Mutating an antibody against a DUF1330 protein

The target is a DUF1330 domain-containing protein from unclassified Pelagibacteraceae.

Target sequence: MKKSKSKVQNMKKGYLIVRINISDTELFKQYPPLSTKAVEKFGGKYLIRGGTFEVVEGKWPAERTTVVEFESFDKAKEFYNSLEYNEAKKVRQESADTDFILIEGY

Starting antibody Fv: VH: QVQLVQSGAEVKKPGASVKVSCKGSGYTFTSHAVHWVRQAPGQRLEWIGEIFVLLDDPRYNQKFKGRVTLTVDISASTAYMELSSLRSEDTAVYYCARGQARIKALDIWGQGTLVTVSS VL: DVVMTQSPLSLPVTPGEPASISCRSSQSLLKGGRNNRLNWYLQKPGQSPQLLIYGGSERFSGVPDRFSGSGSGTDFTLKISRVEAEDVGVYYCMQKLQGIVTFGQGTKVEIK

In silico complex, binder last:
Amino acid sequence: MKKSKSKVQNMKKGYLIVRINISDTELFKQYPPLSTKAVEKFGGKYLIRGGTFEVVEGKWPAERTTVVEFESFDKAKEFYNSLEYNEAKKVRQESADTDFILIEGY
Amino acid sequence: QVQLVQSGAEVKKPGASVKVSCKGSGYTFTSHAVHWVRQAPGQRLEWIGEIFVLLDDPRYNQKFKGRVTLTVDISASTAYMELSSLRSEDTAVYYCARGQARIKALDIWGQGTLVTVSS
Amino acid sequence: DVVMTQSPLSLPVTPGEPASISCRSSQSLLKGGRNNRLNWYLQKPGQSPQLLIYGGSERFSGVPDRFSGSGSGTDFTLKISRVEAEDVGVYYCMQKLQGIVTFGQGTKVEIK
């Protein structure tokens, strides 16, 4: 059966998941305003931003964990590669060590 | 070709100032920091400071605070280091270097500028 | 400030033999349990410094695999598995924490 209205595109969300260890605290203060602006421009929603966490098993060597939801995996990729994120990206890379992934939701 | 090209050698009297230029080419100038490092004859490398070009945000080795000013001219893809109140112990080769944020290292260096301070 | 201490300060070598240079920091350079803020540079005679190793152990593009970096936290080593004549010069370790850069004293490697 085919429903024209049921053909909703980009049903699977896209996510970024970032583990952050700050190495230059003064420079890093400039990152959140820049990253927030870029995330919002691409329709991103912060689900987790430096939330308290507990390591239950294994290791999670991070001072901060951030999760952002985008409407699709492609939108998350557009965000990461955008001119708008580029300024924030350089400040983050200079001031912190990160493990940064983009991942498609279920 | 990525390169940094510095201004020529300078001879100065004590108490004067010197301004060294560093022109970047072959890369996006605003995507990197520019560091300044000097080496007096027979001495180790000594970090002077850096400027994060896009933010126009300099940071200095405390030893030089008050005597050094780091600036950039984005339209000319050029960084500048000005050192004032020169002393004989400021005689050194002055290098600029590109900071690479992803690897947190100085990946491209200028050719060096000899500054001689003599009475 | 983070103090960087190299040893030896002078290292005469015979071509074809291994060489080893130590660098010790006054503070841990390890962030997040895996990332070391330690770089190695070579300054050949009459030249500007050039990057060899970043992150304690990562070879920079174009650097021969006879160069290797190891260590973590406060103690780091640069090794040259078989020294070549072109490897002469002064080797510097460098740290960058909180946006402040310091270098070691340098290790002069020369052919004996």
């Amino acid at each position: 059966m085919k429903k024209s209205k049921s053909k909703v595109q980009n049903m699977k969300k896209g996510y970024l998941i970032v583990r952050i260890n700050i190495s230059d605290t003064e420079l890093f203060k400039q990152y959140p305003p820049l990253s927030t602006k870029a995330v919002e421009k691409f329709g991103g929603k912060y689900l987790i931003r430096g939330g308290t966490f507990e390591v239950v098993e294994g290791k999670w060597p991070a001072e901060r964990t951030t999760v952002v939801e985008f409407e699709s995996f492609d939108k998350a990729k557009e965000f990461y590669n955008s001119l708008e994120y580029n300024e924030a990206k350089k400040v983050r890379q200079e001031s912190a060590d990160t493990d940064f992934i983009l991942i498609e939701g279920y | 070709q990525v390169q940094l090209v510095q201004s020529g050698a300078e001879v100065k009297k004590p108490g004067a100032s010197v301004k060294v230029s560093c022109k970047g080419s072959g890369y996006t100038f605003t995507s990197h920091a520019v560091h300044w490092v000097r080496q007096a004859p027979g001495q180790r490398l000594e970090w002077i400071g850096e400027i994060f070009v896009l933010l126009d945000d300099p940071r200095y080795n405390q030893k030089f605070k008050g005597r050094v000013t780091l600036t950039v001219d984005i339209s000319a893809s050029t960084a500048y280091m000005e050192l004032s109140s020169l002393r004989s112990e400021d005689t050194a080769v002055y290098y600029c270097a590109r900071g690479q944020a992803r690897i947190k290292a100085l990946d491209i260096w200028g050719q060096g500028t000899l500054v001689t301070v003599s009475s | 400030d983070v103090v960087m201490t190299q040893s030896p300060l002078s290292l005469p070598v015979t071509p074809g033999e291994p060489a080893s240079i130590s660098c010790r920091s006054s503070q841990s350079l390890l962030k997040g349990g895996r990332n070391n803020r330690l770089n190695w540079y070579l300054q050949k005679p009459g030249q500007s410094p050039q990057l060899l190793i970043y992150g304690g152990s990562e070879r920079f593009s174009g650097v021969p695999d006879r160069f290797s970096g190891s260590g973590s936290g406060t103690d780091f080593t640069l090794k040259i598995s078989r020294v070549e004549a072109e490897d002469v010069g002064v080797y510097y370790c460098m740290q960058k924490l909180q946006g402040i850069v310091t270098f070691g004293q340098g290790t002069k490697v020369e052919i004996k």

The site is largely acidic. Helices present Leu27, Glu87, Lys90, Val91 and Glu94, while neighbouring strands and a loop supply Asn21 through Asp24, Asp97 and Asp99. Antibody residues carry H: or L: for the heavy or light chain, each numbered sequentially, and target residues have no prefix. Every structure and binding effect here is computed, not measured. Each step is compared with the baseline, the best design so far.

Step 1. H:Ser31 only grazes Asn86 and Lys90, while the backbone of L:Gly99 hydrogen-bonds to Asp24. What is the expected binding outcome of H:S31W/L:G99Y?

Result: Probably greatly diminished binding. No reliable pose emerges. Either aromatic ring may be too bulky, but their effects cannot be separated.

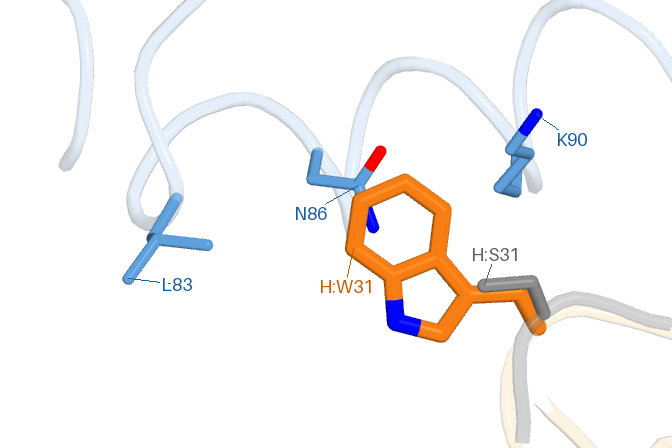
H:S31W overlaid on the baseline pose, with the old side chain gray, the new one orange, and target Leu83, Asn86 and Lys90 blue. Throughout, dashed lines are the polar contacts of just the one model drawn; only those that persist from model to model count as bonds in the text.

Step 2. H:Arg102 brushes Gln93, and L:Lys96 forms a salt bridge with Glu94. Does H:R102S/L:K96R leave binding better or worse?

Result: Far worse, by prediction. The antibody cannot be placed with confidence, so contacts do not tell us which mutation is responsible.

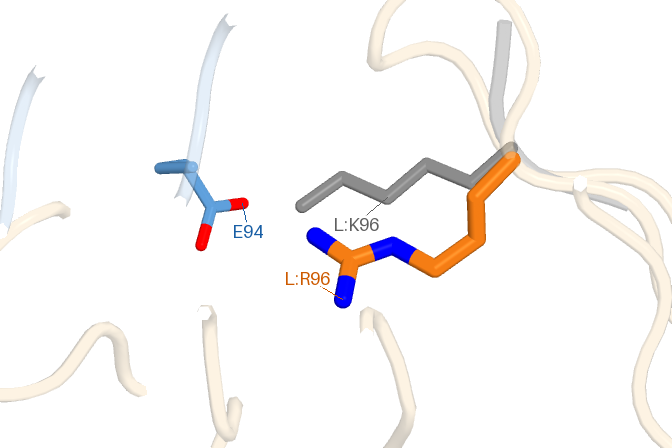
L:K96R overlaid on the baseline pose beside Glu94.

Step 3. H:Leu55, in CDR-H2, rests against Gln30 and Val91. Would H:L55M bind any differently?

Result: Yes, much more weakly in the model, with an uncertain pose. Both residues are hydrophobic, so leucine's shorter, branched shape may be what suits these helices.

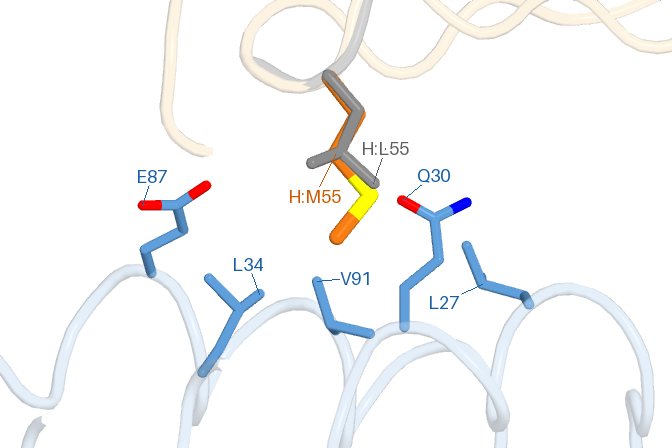
H:L55M overlaid on the baseline pose near Gln30, Glu87 and Val91.

Step 4. H:Ala101 lies against Gln93 and Glu94, while L:Gln98 hydrogen-bonds to Thr25 and the Ser23 backbone. What does H:A101H/L:Q98K do to complex formation?

Result: It is predicted to be about unaffected. H:His101 touches Lys90 and hydrogen-bonds to Glu94, whereas L:Lys98 only skims Ser23 and Asp24. Gains and losses may cancel. The starting design remains the baseline.

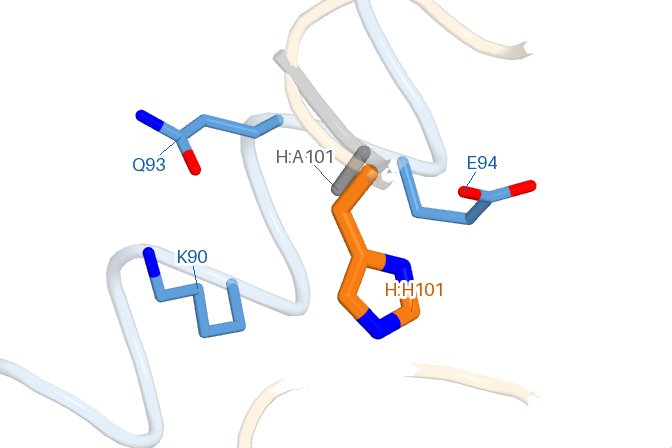
H:A101H with Lys90, Gln93 and Glu94.

Step 5. L:Gly32, in CDR-L1, makes slight contact with Asn21 and Pro61. Should we expect L:G32V to keep, gain or lose binding?

Result: It is predicted to lose a great deal. No dependable pose is found. Valine may crowd the target or resist a loop shape that glycine allows.

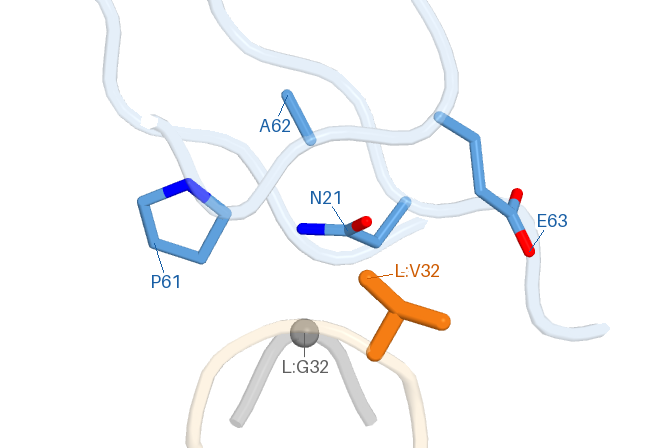
L:G32V with Asn21, Pro61, Ala62 and Glu63.

Step 6. H:Ala33, in CDR-H1, has no consistent contact with the target. What binding outcome do you expect from H:A33M?

Result: Improved binding is predicted, and the mutation joins the baseline. Methionine reaches Glu94, and H:Phe52 gains contact with Leu27. The longer, flexible side chain probably fills space that alanine leaves empty.

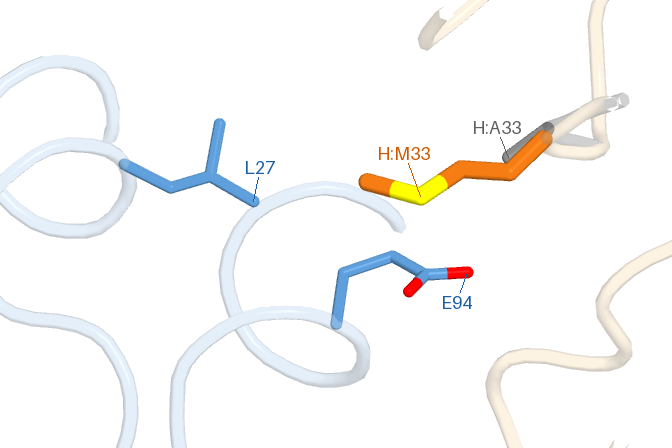
H:A33M with Leu27 and Glu94.

Step 7. H:Arg59, in CDR-H2, forms a salt bridge with Asp24. Is binding better or worse with H:R59L?

Result: Worse, as computed, so arginine stays. The variant's pose is uncertain, but leucine cannot pair with a carboxylate, and the missing bridge is a plausible cause.

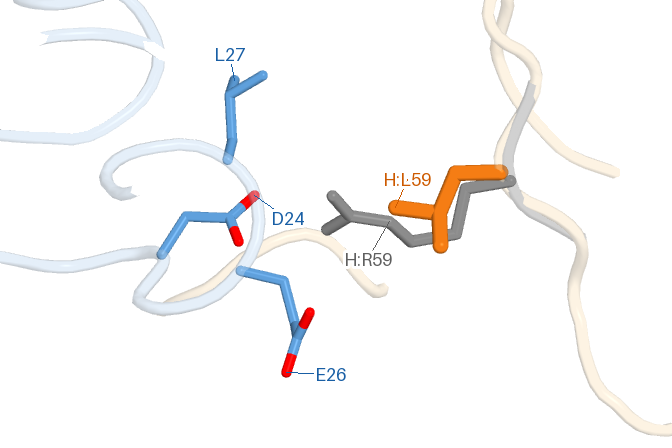
H:R59L overlaid on the baseline pose near Asp24, Glu26 and Leu27.

Step 8. L:Lys31, in CDR-L1, hydrogen-bonds to the Ile22 backbone and forms a salt bridge with Glu63. Would L:K31L bind any differently?

Result: Yes, more strongly by prediction, and it becomes the baseline. Leucine nestles against Asn21, Ile22, Ser23 and Asp97. L:Arg34 gains contact with Pro61 and L:Asn35 a hydrogen bond to Asp97, although L:Lys96 loses its bridge to Glu94. Close packing apparently outweighs the lost polar bonds, perhaps because leucine sheds water more easily than lysine.

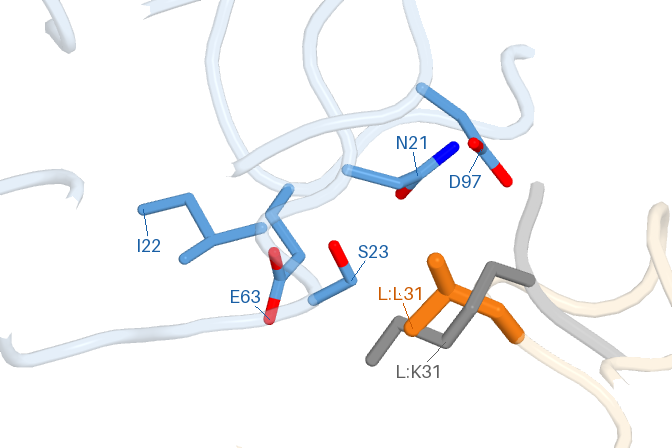
L:K31L with Asn21, Ile22, Ser23, Glu63 and Asp97.

Step 9. L:Arg37, also in CDR-L1, hydrogen-bonds to Ser23 and forms a salt bridge with Asp97. How does L:R37Y affect complex formation?

Result: Essentially no change is predicted, and the baseline stands. Tyrosine and L:Leu97 both settle against Ser23, which may offset the lost bonds.

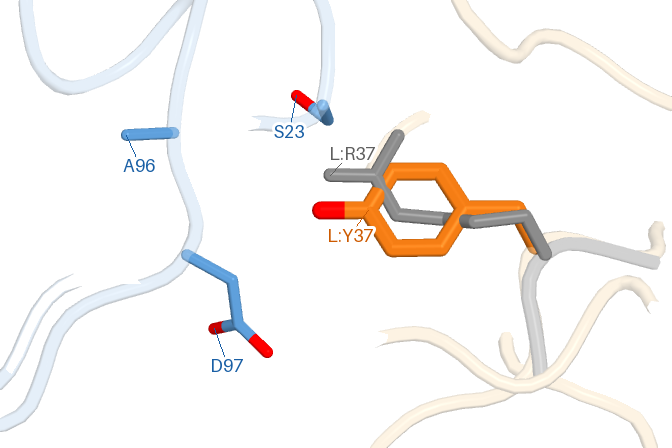
L:R37Y with Ser23, Ala96 and Asp97.

Step 10. H:Ser31 now rests against Lys90, and H:Asp57 hydrogen-bonds to Gln30. Would you expect H:S31D/H:D57K to keep, gain or lose binding?

Result: A gain is predicted, and both mutations are carried forward. H:Asp31 forms a salt bridge with Lys90, while H:Lys57 hardly reaches Leu27 and Gln30. The bridge may help, as may swapping an acid for a base near an acidic site, but neither mutation is tested alone.

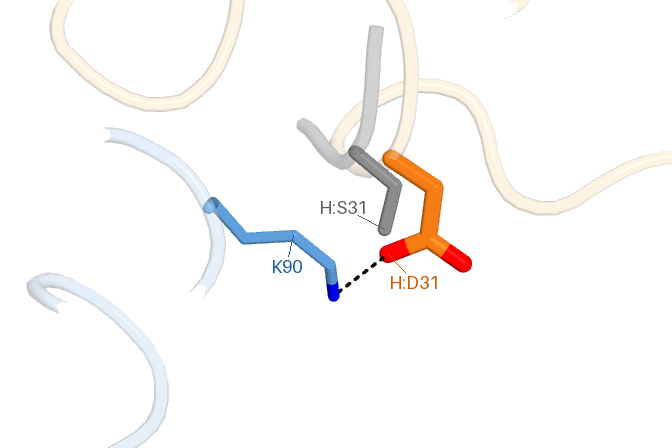
H:S31D with Lys90.

Step 11. L:Arg37 still bonds to Ser23 and Asp97. What is the expected outcome of L:R37Q?

Result: Probably unchanged binding, so arginine is retained. Glutamine hydrogen-bonds to Asp97, while L:Asn35 loses its packing there. A neutral hydrogen-bond donor seems able to replace the charge.

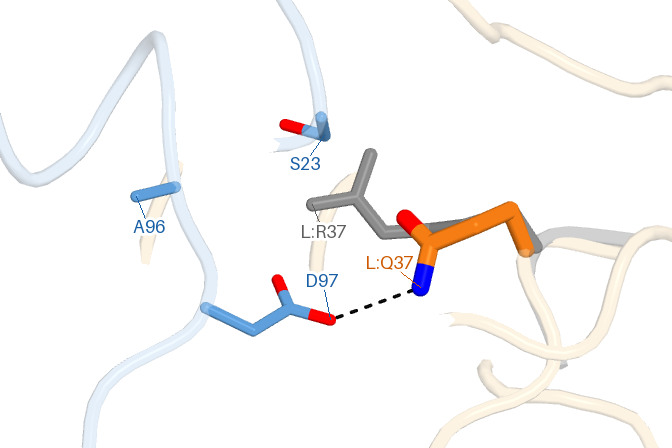
L:R37Q with Ser23, Ala96 and Asp97.

Step 12. H:Met33 lies against Glu94. Does H:M33H bind better or worse than the baseline?

Result: Far worse in the model. Histidine also lies against Glu94, so the contacts do not explain the drop. Its rigid, polar ring may fit less well than a flexible chain.

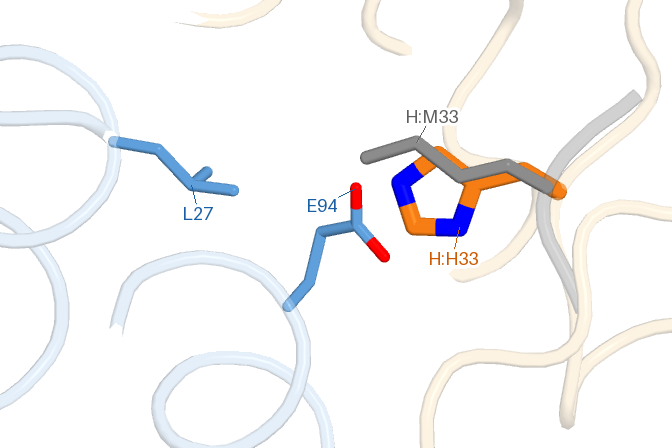
H:M33H with Leu27 and Glu94.

Step 13. H:Asp31 pairs with Lys90, and L:Leu31 touches Asn21, Ile22, Ser23 and Asp97. Would H:D31E/L:L31Q bind any differently?

Result: Yes, far more weakly, as computed. H:Glu31 hydrogen-bonds to Asn86 and touches Lys90 without the salt bridge. L:Gln31 bonds to the Ile22 backbone but packs only against Ser23, and L:Asn35 loses its hydrogen bond to Asp97. Losses on either chain could be responsible.

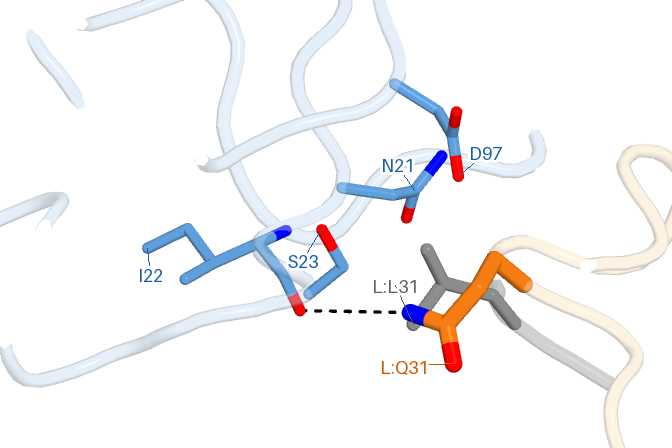
L:L31Q with Asn21, Ile22, Ser23 and Asp97.

Step 14. The baseline still has H:Met33 against Glu94. What do you predict H:M33K does to complex formation?

Result: It is predicted to be disfavoured. Lysine keeps the contact and adds a salt bridge with Glu94, but that may not repay the cost of partly burying a charge.

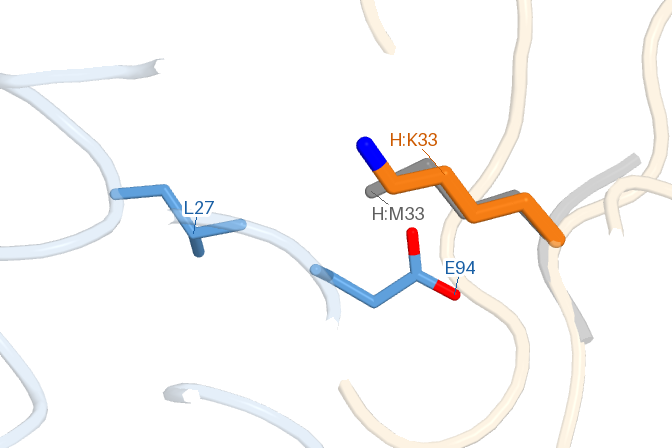
H:M33K with Leu27 and Glu94.

Step 15. L:Arg37 retains its bonds to Ser23 and Asp97. With H:S31D/H:D57K now present, should L:R37Y keep, gain or lose binding?

Result: It is expected to keep it, and the baseline is unchanged. Tyrosine touches both residues and hydrogen-bonds to Asp97. L:Leu97 gains contact with Ser23 while L:Leu31 loses Asp97, apparently another even trade.

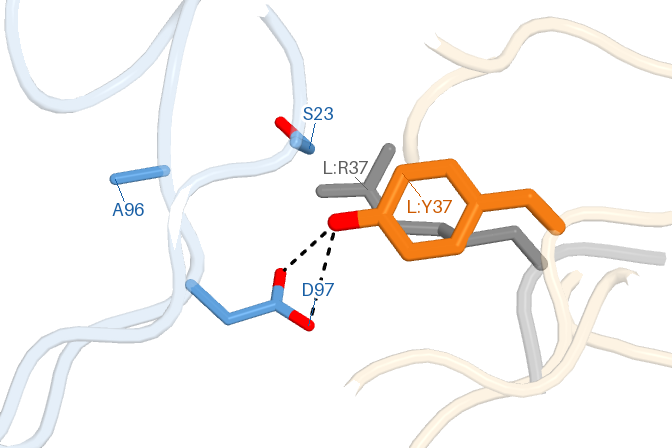
L:R37Y beside Ser23, Ala96 and Asp97.

Step 16. L:Leu31 sits against Asn21, Ile22, Ser23 and Asp97. What is the expected binding outcome of L:L31W?

Result: Probably diminished binding. Tryptophan keeps the contacts with Asn21 through Ser23 and hydrogen-bonds to the Ile22 backbone, but loses Asp97. Lysine and glutamine make that backbone bond too, which suggests it matters less than leucine's compact fit.

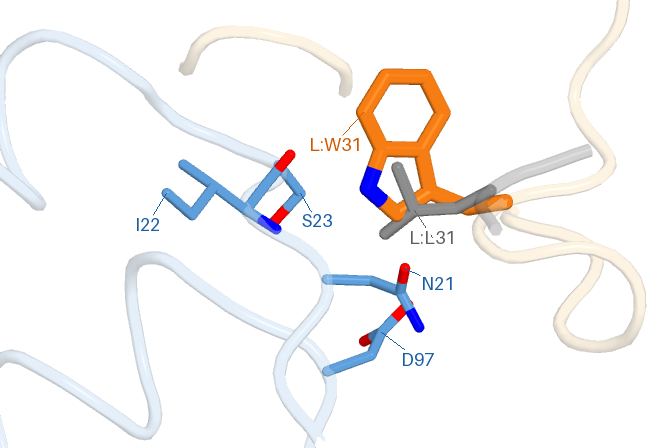
L:L31W with Asn21, Ile22, Ser23 and Asp97.

The best design overall comes from step 10. It carries H:S31D/H:A33M/H:D57K/L:K31L, has a confidently modelled interface, and is predicted to bind far better than the start.

Final sequence: VH: QVQLVQSGAEVKKPGASVKVSCKGSGYTFTDHMVHWVRQAPGQRLEWIGEIFVLLDKPRYNQKFKGRVTLTVDISASTAYMELSSLRSEDTAVYYCARGQARIKALDIWGQGTLVTVSS VL: DVVMTQSPLSLPVTPGEPASISCRSSQSLLLGGRNNRLNWYLQKPGQSPQLLIYGGSERFSGVPDRFSGSGSGTDFTLKISRVEAEDVGVYYCMQKLQGIVTFGQGTKVEIK

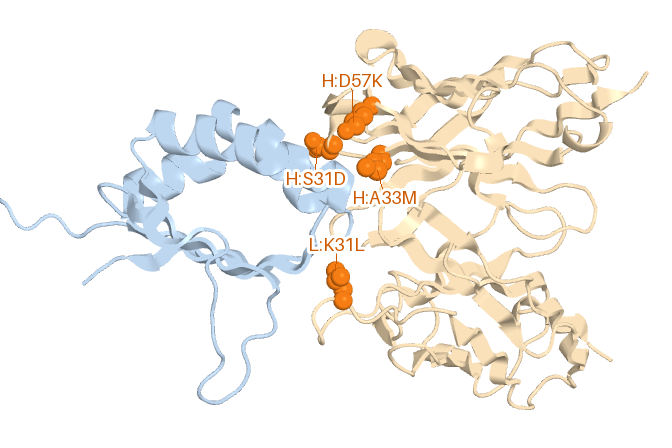
The final complex, with the target pale blue, the antibody pale orange, and side chains that differ from the start as orange spheres.

What, then, does this target want? The predictions favour well-fitted nonpolar side chains even on this acidic surface: H:Met33 against Glu94, and L:Leu31 against Asn21 through Ser23 and Asp97. H:Phe52, H:Leu54 and H:Leu55 cover the helices.

Around that packing they favour complementary charges, with H:Arg59 at Asp24 and H:Asp31 at Lys90, the latter introduced together with H:Lys57. H:Lys104 pairs with Asp97 and L:Arg34 with Asp99, though neither is varied. L:Arg37 is more forgiving, since glutamine and tyrosine serve about equally.

The predictions argue against histidine or lysine in place of H:Met33, lysine or tryptophan for L:Leu31, methionine for H:Leu55, leucine for H:Arg59, and valine for L:Gly32. At H:Met33 and L:Leu31 especially, they favour keeping a snug nonpolar fit over adding a hydrogen bond or salt bridge.